Substitutions in an antibody Fv against a Propionibacteriales response regulator

The target is a response regulator transcription factor from Propionibacteriales, possibly a single domain of it: MSPRMVMRIMDEFRAAPKRRFGRSSPAADRLSPREWEIMNLLAAGRTTEETAAELFLSPTTVRVHVSTVLKKLRVKDRESALRVLRGE

The starting Fv, with its heavy chain (HC) and light chain (LC) each numbered sequentially: VH: DVQLKQSGSSLVQPSQSLSVTCTVSGFSLTSSNIHWVRQSPGKGLEWLGVINIYGNADYNAAFISRLSITKDNSKSQVFFKMNSLQARDTAIYYCARADPAPKEGFYMDYWGQGTSVTVSS VL: DIQVTQTPSSLSASLGGKVTITCKTSQDLFKILAWYQHKPGKGPRLLIHYASTLEPGIPSRFSGSGSGRDYSFSISNLEPEDIATYYCLQAFDTPTFGGGTKLEIK

The predicted pose of the binder on its target:
Amino acid sequence: MSPRMVMRIMDEFRAAPKRRFGRSSPAADRLSPREWEIMNLLAAGRTTEETAAELFLSPTTVRVHVSTVLKKLRVKDRESALRVLRGE
Amino acid sequence: DVQLKQSGSSLVQPSQSLSVTCTVSGFSLTSSNIHWVRQSPGKGLEWLGVINIYGNADYNAAFISRLSITKDNSKSQVFFKMNSLQARDTAIYYCARADPAPKEGFYMDYWGQGTSVTVSS
Amino acid sequence: DIQVTQTPSSLSASLGGKVTITCKTSQDLFKILAWYQHKPGKGPRLLIHYASTLEPGIPSRFSGSGSGRDYSFSISNLEPEDIATYYCLQAFDTPTFGGGTKLEIK
Repeated sequence: MSPRMVMRIMDEFRAAPKRRFGRSSPAADRLSPREWEIMNLLAAGRTTEETAAELFLSPTTVRVHVSTVLKKLRVKDRESALRVLRGE
Repeated sequence: DVQLKQSGSSLVQPSQSLSVTCTVSGFSLTSSNIHWVRQSPGKGLEWLGVINIYGNADYNAAFISRLSITKDNSKSQVFFKMNSLQARDTAIYYCARADPAPKEGFYMDYWGQGTSVTVSS
Repeated sequence: DIQVTQTPSSLSASLGGKVTITCKTSQDLFKILAWYQHKPGKGPRLLIHYASTLEPGIPSRFSGSGSGRDYSFSISNLEPEDIATYYCLQAFDTPTFGGGTKLEIK
């Protein structure tokens, strides 16, 4: 993870409620920093391609991270993952 | 006909700055990222940083305090600047294209010819 | 950062032989690993991406395999032009090269 990206993420959390998604479950605490970066951009409406470009990753890497998040949250798709992370 | 052409070799005094220009042809800087890599006698290949299609840069943590990568899309040029050079920074510096293809990883497929940099005492 | 351990650091083999180089990583790369050839006086050359996919124009005697945290690269039917230093590159996140393997033909 780049230092610049870490600083951007910290600034976003400081400028808004401490949890943009909220702490929806114990499983959400097991997301890696990179997984949080990816899900935060997707929740903000970025596509996989846009997320990859912003994080200096390939779209394939982003998809792998999303798949890992789905397994950690025990959900079947991205929309379900976003609902869990938002506390729904 | 993808090419990356780098500015020539440099002899740099300790604590001074290195500037290298990478001029690309056969592709657009709005469609491909450009990476910088060096080859030093003791460490082999070492990744230094990248500038993406949007003009944002990311850097190896060991270099972030003294490295700047920028570009001018209209001139097809990427600019590499590294400050505070020391003897350990003596290396060949490369720019390289990375295809941001959606199916696969982030790999450097076309490379510049290299810029040999010697940091003298 | 993802740690990449490439072995061996140097290797000597006979013409027509086969060699294997290994990269082990500190985390699952999901096959997002490449192999490069680097000869003196030239820029590195991409041989293989996504662990096993040969680049266009690369002879089939070069091969790659592996998954997870363990990756291998092999050259069969060694030829004199294969004298080079070989590197793996993890590209799952911020890129990291392996330490390199210098290949000599005896």

All structures and binding effects described here are predicted by computation, and none has been measured.

The first trial, HC G105L/LC F92E, gives a large predicted loss. In the starting design, which serves as the template, HC Gly105 in CDR-H3 just grazes target Ser58. LC Phe92 in CDR-L3 hydrogen-bonds through its backbone to target Thr61 and packs against Thr61, Val64 and His65. The variant has no reliable pose, so its contacts cannot be read. Glutamate is a poor chemical stand-in for an aromatic ring, and leucine needs room that glycine does not, so either could be responsible. The template is unchanged.

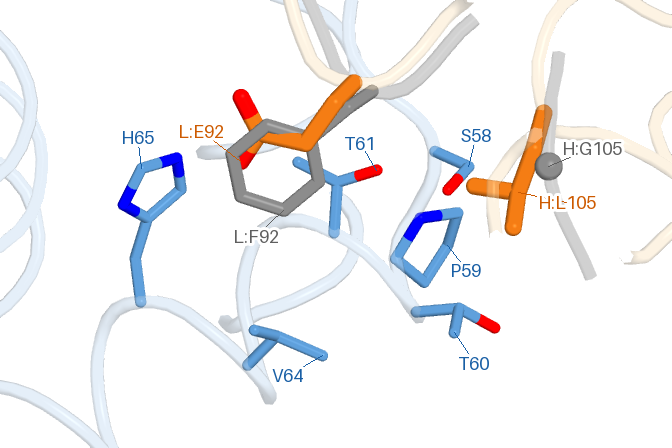
LC F92E and HC G105L overlaid on the template's pose near target Ser58, Thr61, Val64 and His65, with old side chains gray, new ones orange and target residues blue. Throughout, dashed lines are the polar contacts of just the one model drawn; the text goes by what most predictions agree on, which may be fewer bonds.

HC G105A/LC D93R is strongly disfavored by the calculation and is dropped. LC Asp93 in CDR-L3 forms a salt bridge with target Arg34 and rests against target Leu57. Arginine would bring like charges together there, a plausible reason why no dependable pose emerges. The cost of adding just a methyl group at HC 105 cannot be separated from that charge reversal.

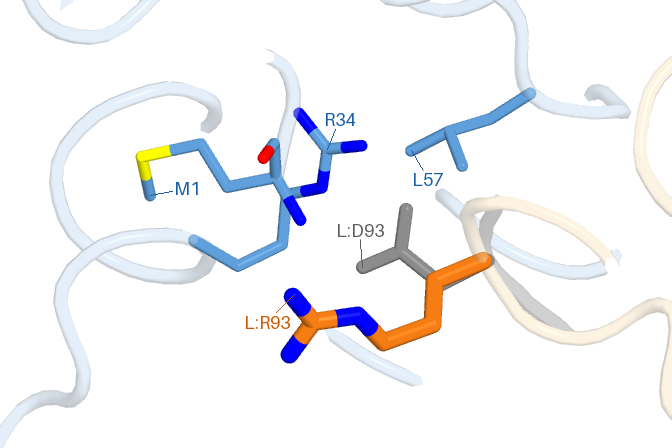
LC D93R overlaid on the template's pose, with target Met1, Arg34 and Leu57.

With HC D58L/LC A91S, the modelled interaction gets stronger. HC residue 58 in CDR-H2 lies against target Phe56 both before and after, while LC residue 91 in CDR-L3 only brushes target Thr61 as either alanine or serine. Leucine probably suits the nonpolar ring better than a carboxylate, which is costly to shield from water, although neither substitution is tested alone. This variant becomes the template.

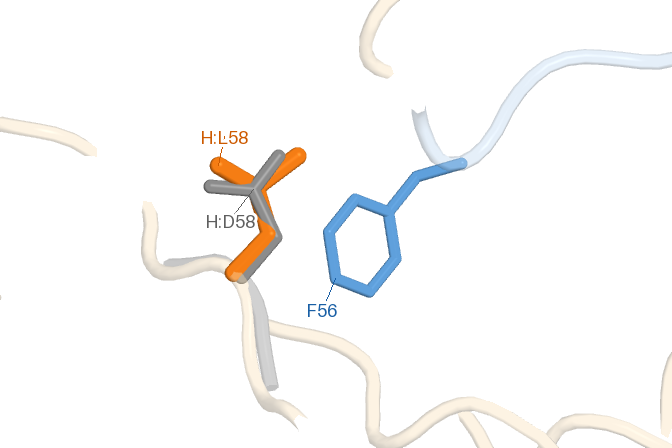
HC D58L beside target Phe56, with the previous binder overlaid on the new pose.

Predicted affinity is higher for HC F106I/LC F30Y. In CDR-H3, HC Ile106 packs against target Leu57 and Ser58, as phenylalanine did. In CDR-L1, LC Tyr30 keeps the earlier ring's contact with target Val64. LC Asp93 loses its packing against target Leu57. A compact, branched side chain may fit better at HC 106, but the contacts do not show where the gain arises. Both substitutions enter the template.

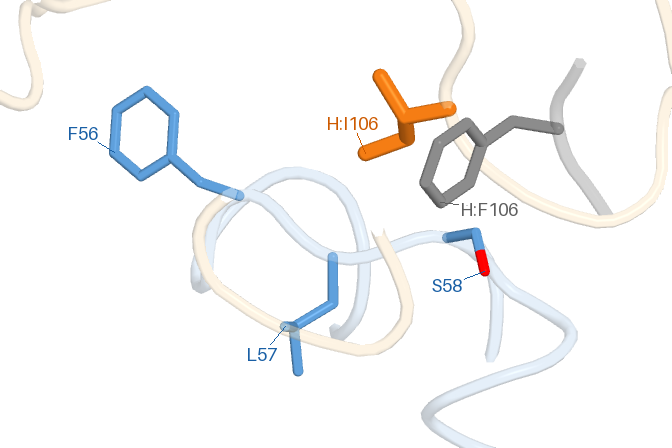
HC F106I with target Phe56, Leu57 and Ser58.

HC V50W/LC I32V is inferior by the score and is not kept. HC residue 50 in CDR-H2 still meets target Phe56, and LC residue 32 in CDR-L1 still meets target Thr60, but the pose shifts. The much larger tryptophan may push the partners into a new arrangement, or the shorter valine may support Thr60 less well. Keeping the same contact partners does not guarantee the same fit.

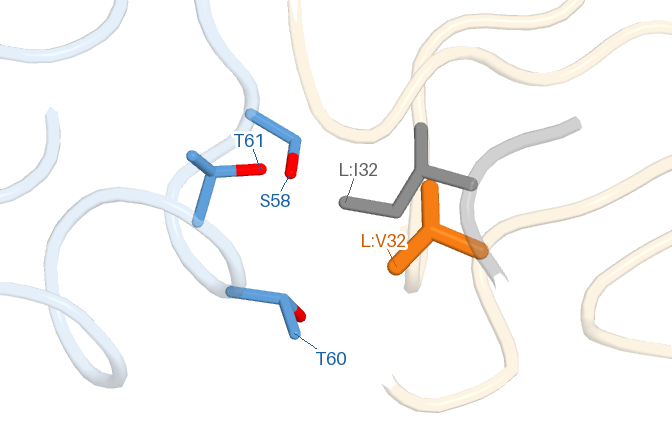
LC I32V with target Ser58, Thr60 and Thr61.

The single substitution HC P102R brings a predicted gain. Neither proline nor arginine at this CDR-H3 position makes a lasting contact with the target, and the changes appear in its neighbors. HC Lys103, whose backbone already hydrogen-bonds to target Thr60, adds a bond to that residue's backbone and packs against target Pro59. HC Gly105 gains a backbone hydrogen bond to target Ser58. Proline restricts the main chain, so replacing it may let the loop settle into a better shape for these bonds. Arg102 is carried forward in the template.

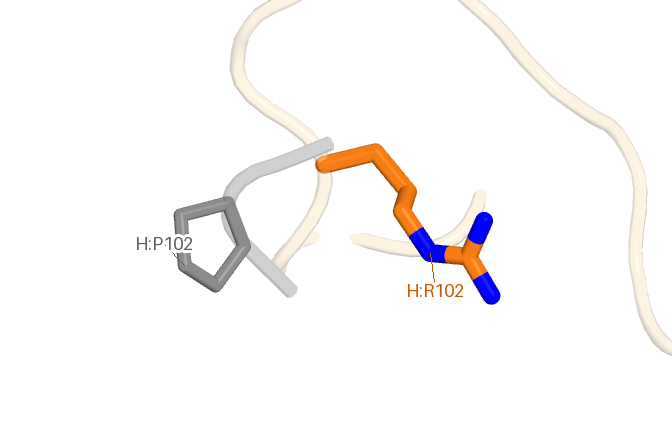
HC P102R, with no target residue near enough to be drawn.

For HC E104K/G105L, predicted affinity is far lower, and the template stands. HC Glu104 only skims target Ser58 and Thr60, but it sits between Lys103 and Gly105, both of which hydrogen-bond to the target. The variant cannot be placed reliably. Reversing a charge and replacing a flexible glycine with a bulky residue could each upset this stretch of CDR-H3.

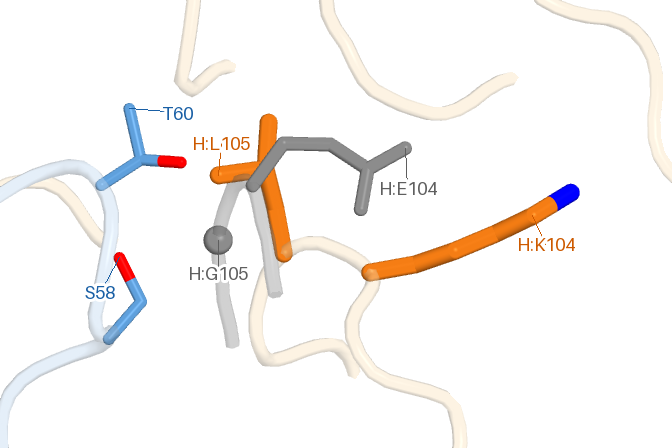
HC G105L and HC E104K overlaid on the template's pose, with target Ser58 and Thr60.

The calculation heavily disfavors HC N52Y/LC I32V, which is discarded. In the template, HC Asn52 in CDR-H2 hydrogen-bonds to the backbone of target Ala53 and packs against target Phe56, while LC Ile32 lies on target Thr60. No convincing pose is found for the variant. Because I32V allowed a pose in its earlier pairing, suspicion falls more on tyrosine, whose long ring is unlikely to reproduce the close approach of a small amide.

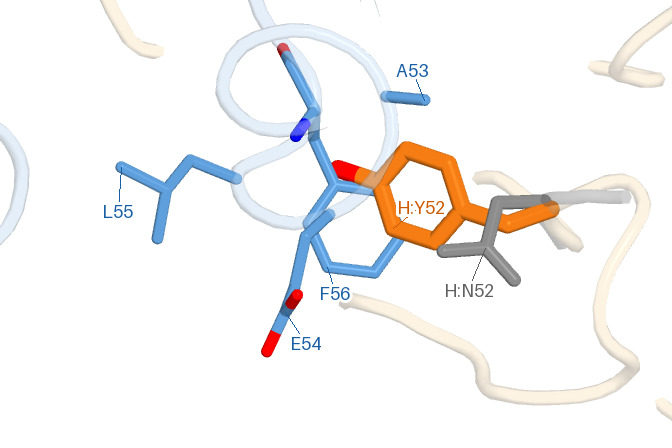
HC N52Y overlaid on the template's pose, with target Ala53, Glu54, Leu55 and Phe56.

HC E104D/LC D93F makes the modelled interaction much weaker and is set aside. HC Asp104 stays in marginal contact with target Ser58 and Thr60, like the glutamate it replaces. LC Phe93 gives up the salt bridge to target Arg34 without finding another steady partner, and neighboring LC Phe92 loses its backbone hydrogen bond to target Thr61. The visible damage is in CDR-L3, though shortening the acid at HC 104 may also matter.

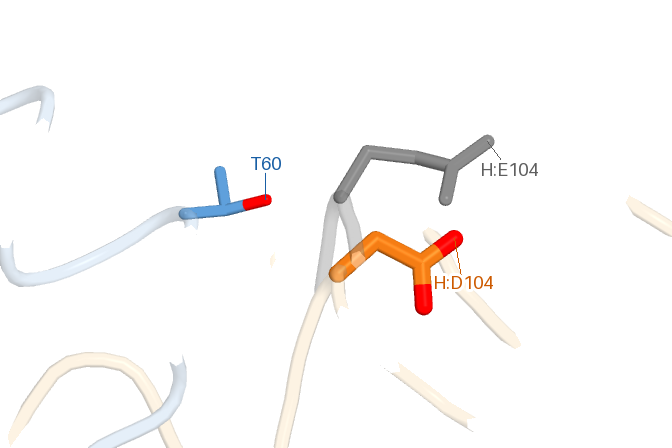
HC E104D beside target Thr60.

A large predicted loss follows HC N52R/LC F92L, leaving the template as it is. The pair alters the HC amide that bonds to the backbone of target Ala53 and the LC ring that spans target Thr61, Val64 and His65, and the resulting pose is too uncertain to interpret. Arginine may be too long for the first site. Leucine remains hydrophobic but offers less flat surface to the second.

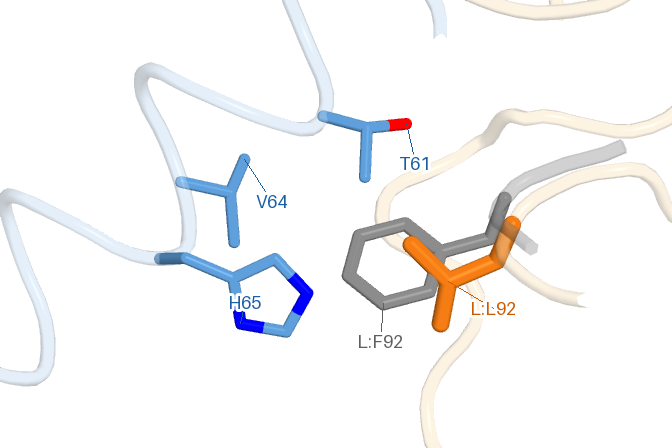
LC F92L overlaid on the template's pose, with target Thr61, Val64 and His65.

HC I106Y, made alone, lowers predicted affinity and is not adopted. In the current template HC Ile106 packs against target Leu57, whereas tyrosine lies against target Ser58 instead. HC Lys103 also loses its contact with target Pro59, and HC Gly105 its hydrogen bond to Ser58. The larger ring apparently trades away a good aliphatic contact and disturbs the loop around it.

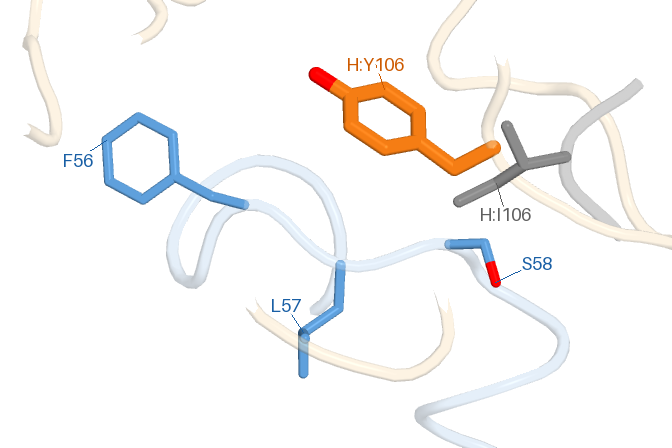
HC I106Y with target Phe56, Leu57 and Ser58.

HC L58E/LC D93F is far inferior by the score, yields no trustworthy pose and is dropped. It puts a carboxylate back where HC Leu58 meets target Phe56, and removes the one that pairs with target Arg34. Both changes look chemically mismatched, although their costs cannot be separated. An acid seems useful here where the target offers a positive partner, and less so against a nonpolar ring.

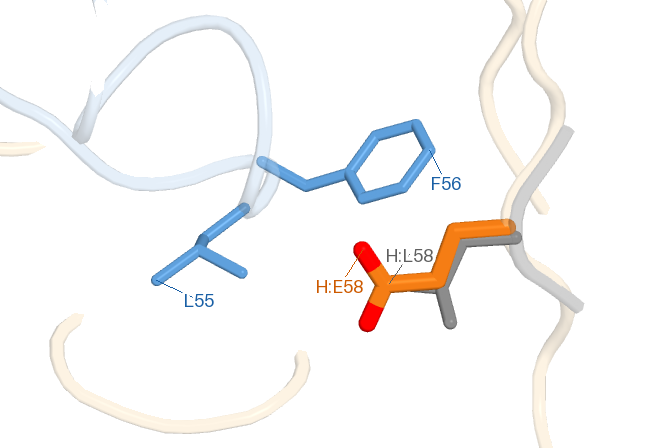
HC L58E overlaid on the template's pose, with target Leu55 and Phe56.

Combining HC G105L/LC F92L produces a much weaker modelled interaction, so the template is retained. HC Leu105 merely grazes target Ser58, without glycine's backbone hydrogen bond. LC Leu92 packs against and hydrogen-bonds to target His65, but abandons target Thr61 and Val64. LC Ile32 moves from target Thr60 to Val64, and LC Asp93 gains packing against target Arg34. These new contacts evidently do not compensate, which suggests that the original ones depend on the glycine, the aromatic ring or both.

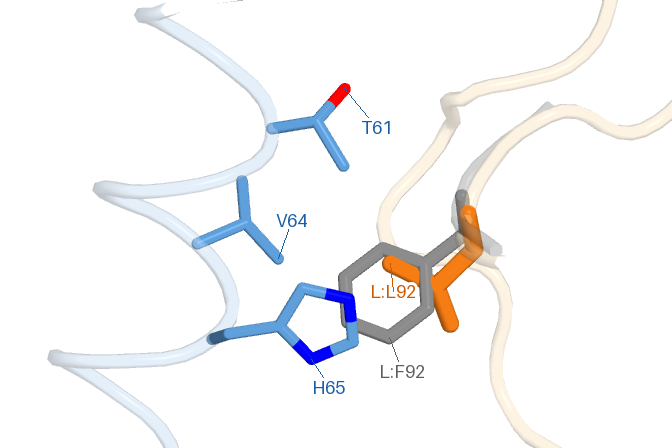
LC F92L with target Thr61, Val64 and His65, the template being overlaid on the variant's pose.

HC E104I on its own causes a large predicted loss and is not carried forward. Isoleucine packs against target Thr60, which glutamate hardly reached, while HC Lys103 loses its contact with target Pro59. Those changes scarcely explain the size of the effect. Glutamate may help through loop shape or its exposure to water, and the earlier lysine and aspartate variants are consistent with a specific need for it.

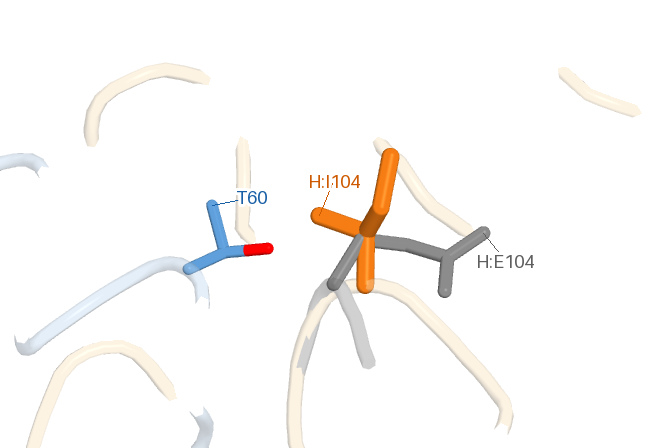
HC E104I beside target Thr60.

HC I106F/LC D93G is sharply disfavored by the calculation, and the template holds. Restored HC Phe106 packs against target Phe56 as well as Leu57, and HC Tyr54 gains a contact with target Glu54. However, LC Gly93 has no side chain to pair with target Arg34. HC Lys103 loses target Pro59 and HC Gly105 loses its bond to target Ser58, just as with tyrosine at HC 106. An aromatic ring there probably disturbs the loop, adding to the likely cost of the missing salt bridge.

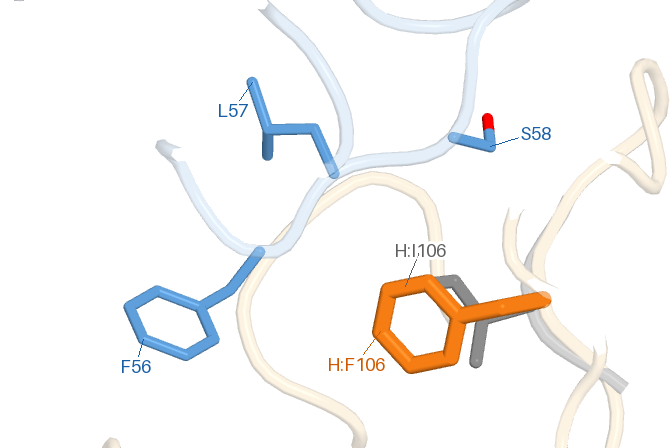
HC I106F with target Phe56, Leu57 and Ser58, the template being overlaid on the variant's pose.

The best design is the template reached in the sixth trial, carrying HC D58L/P102R/F106I and LC F30Y/A91S. It is far superior to the starting Fv by the score, and its interface is predicted with confidence.

Its sequence is: VH: DVQLKQSGSSLVQPSQSLSVTCTVSGFSLTSSNIHWVRQSPGKGLEWLGVINIYGNALYNAAFISRLSITKDNSKSQVFFKMNSLQARDTAIYYCARADPARKEGIYMDYWGQGTSVTVSS VL: DIQVTQTPSSLSASLGGKVTITCKTSQDLYKILAWYQHKPGKGPRLLIHYASTLEPGIPSRFSGSGSGRDYSFSISNLEPEDIATYYCLQSFDTPTFGGGTKLEIK

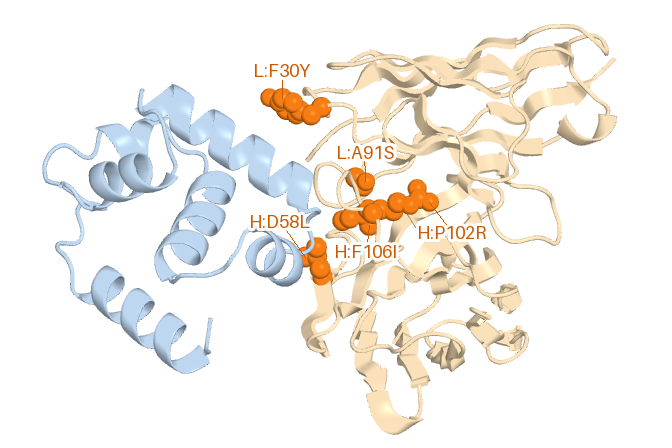
The whole final complex, with the target pale blue, the binder pale orange and side chains that differ from the start shown as orange spheres.

Against this target, the predictions favor modest nonpolar side chains around its Phe56 and Leu57, supplied by HC Val50, Leu58 and Ile106. Beside them, the small amide of HC Asn52 bonds to the backbone of target Ala53, while HC Tyr54 packs against that residue. Target Ser58 to Thr60 is met largely by the CDR-H3 backbone at HC Lys103 and Gly105, and the favored loop has arginine in place of proline at 102, glutamate at 104 and glycine at 105. The target helix bearing Thr60, Thr61, Val64 and His65 takes hydrophobic and aromatic cover from LC Ile32, Tyr30 and Phe92, and target Arg34 calls for an acid at LC 93.

The clearest things to avoid, each tested alone, are isoleucine at HC 104 and tyrosine at HC 106. On the less direct evidence of paired substitutions, the predictions also argue against bulk at HC 50, 52 and 105, an acid at HC 58, shortening LC Ile32, and losing either the ring at LC 92 or the negative charge at LC 93.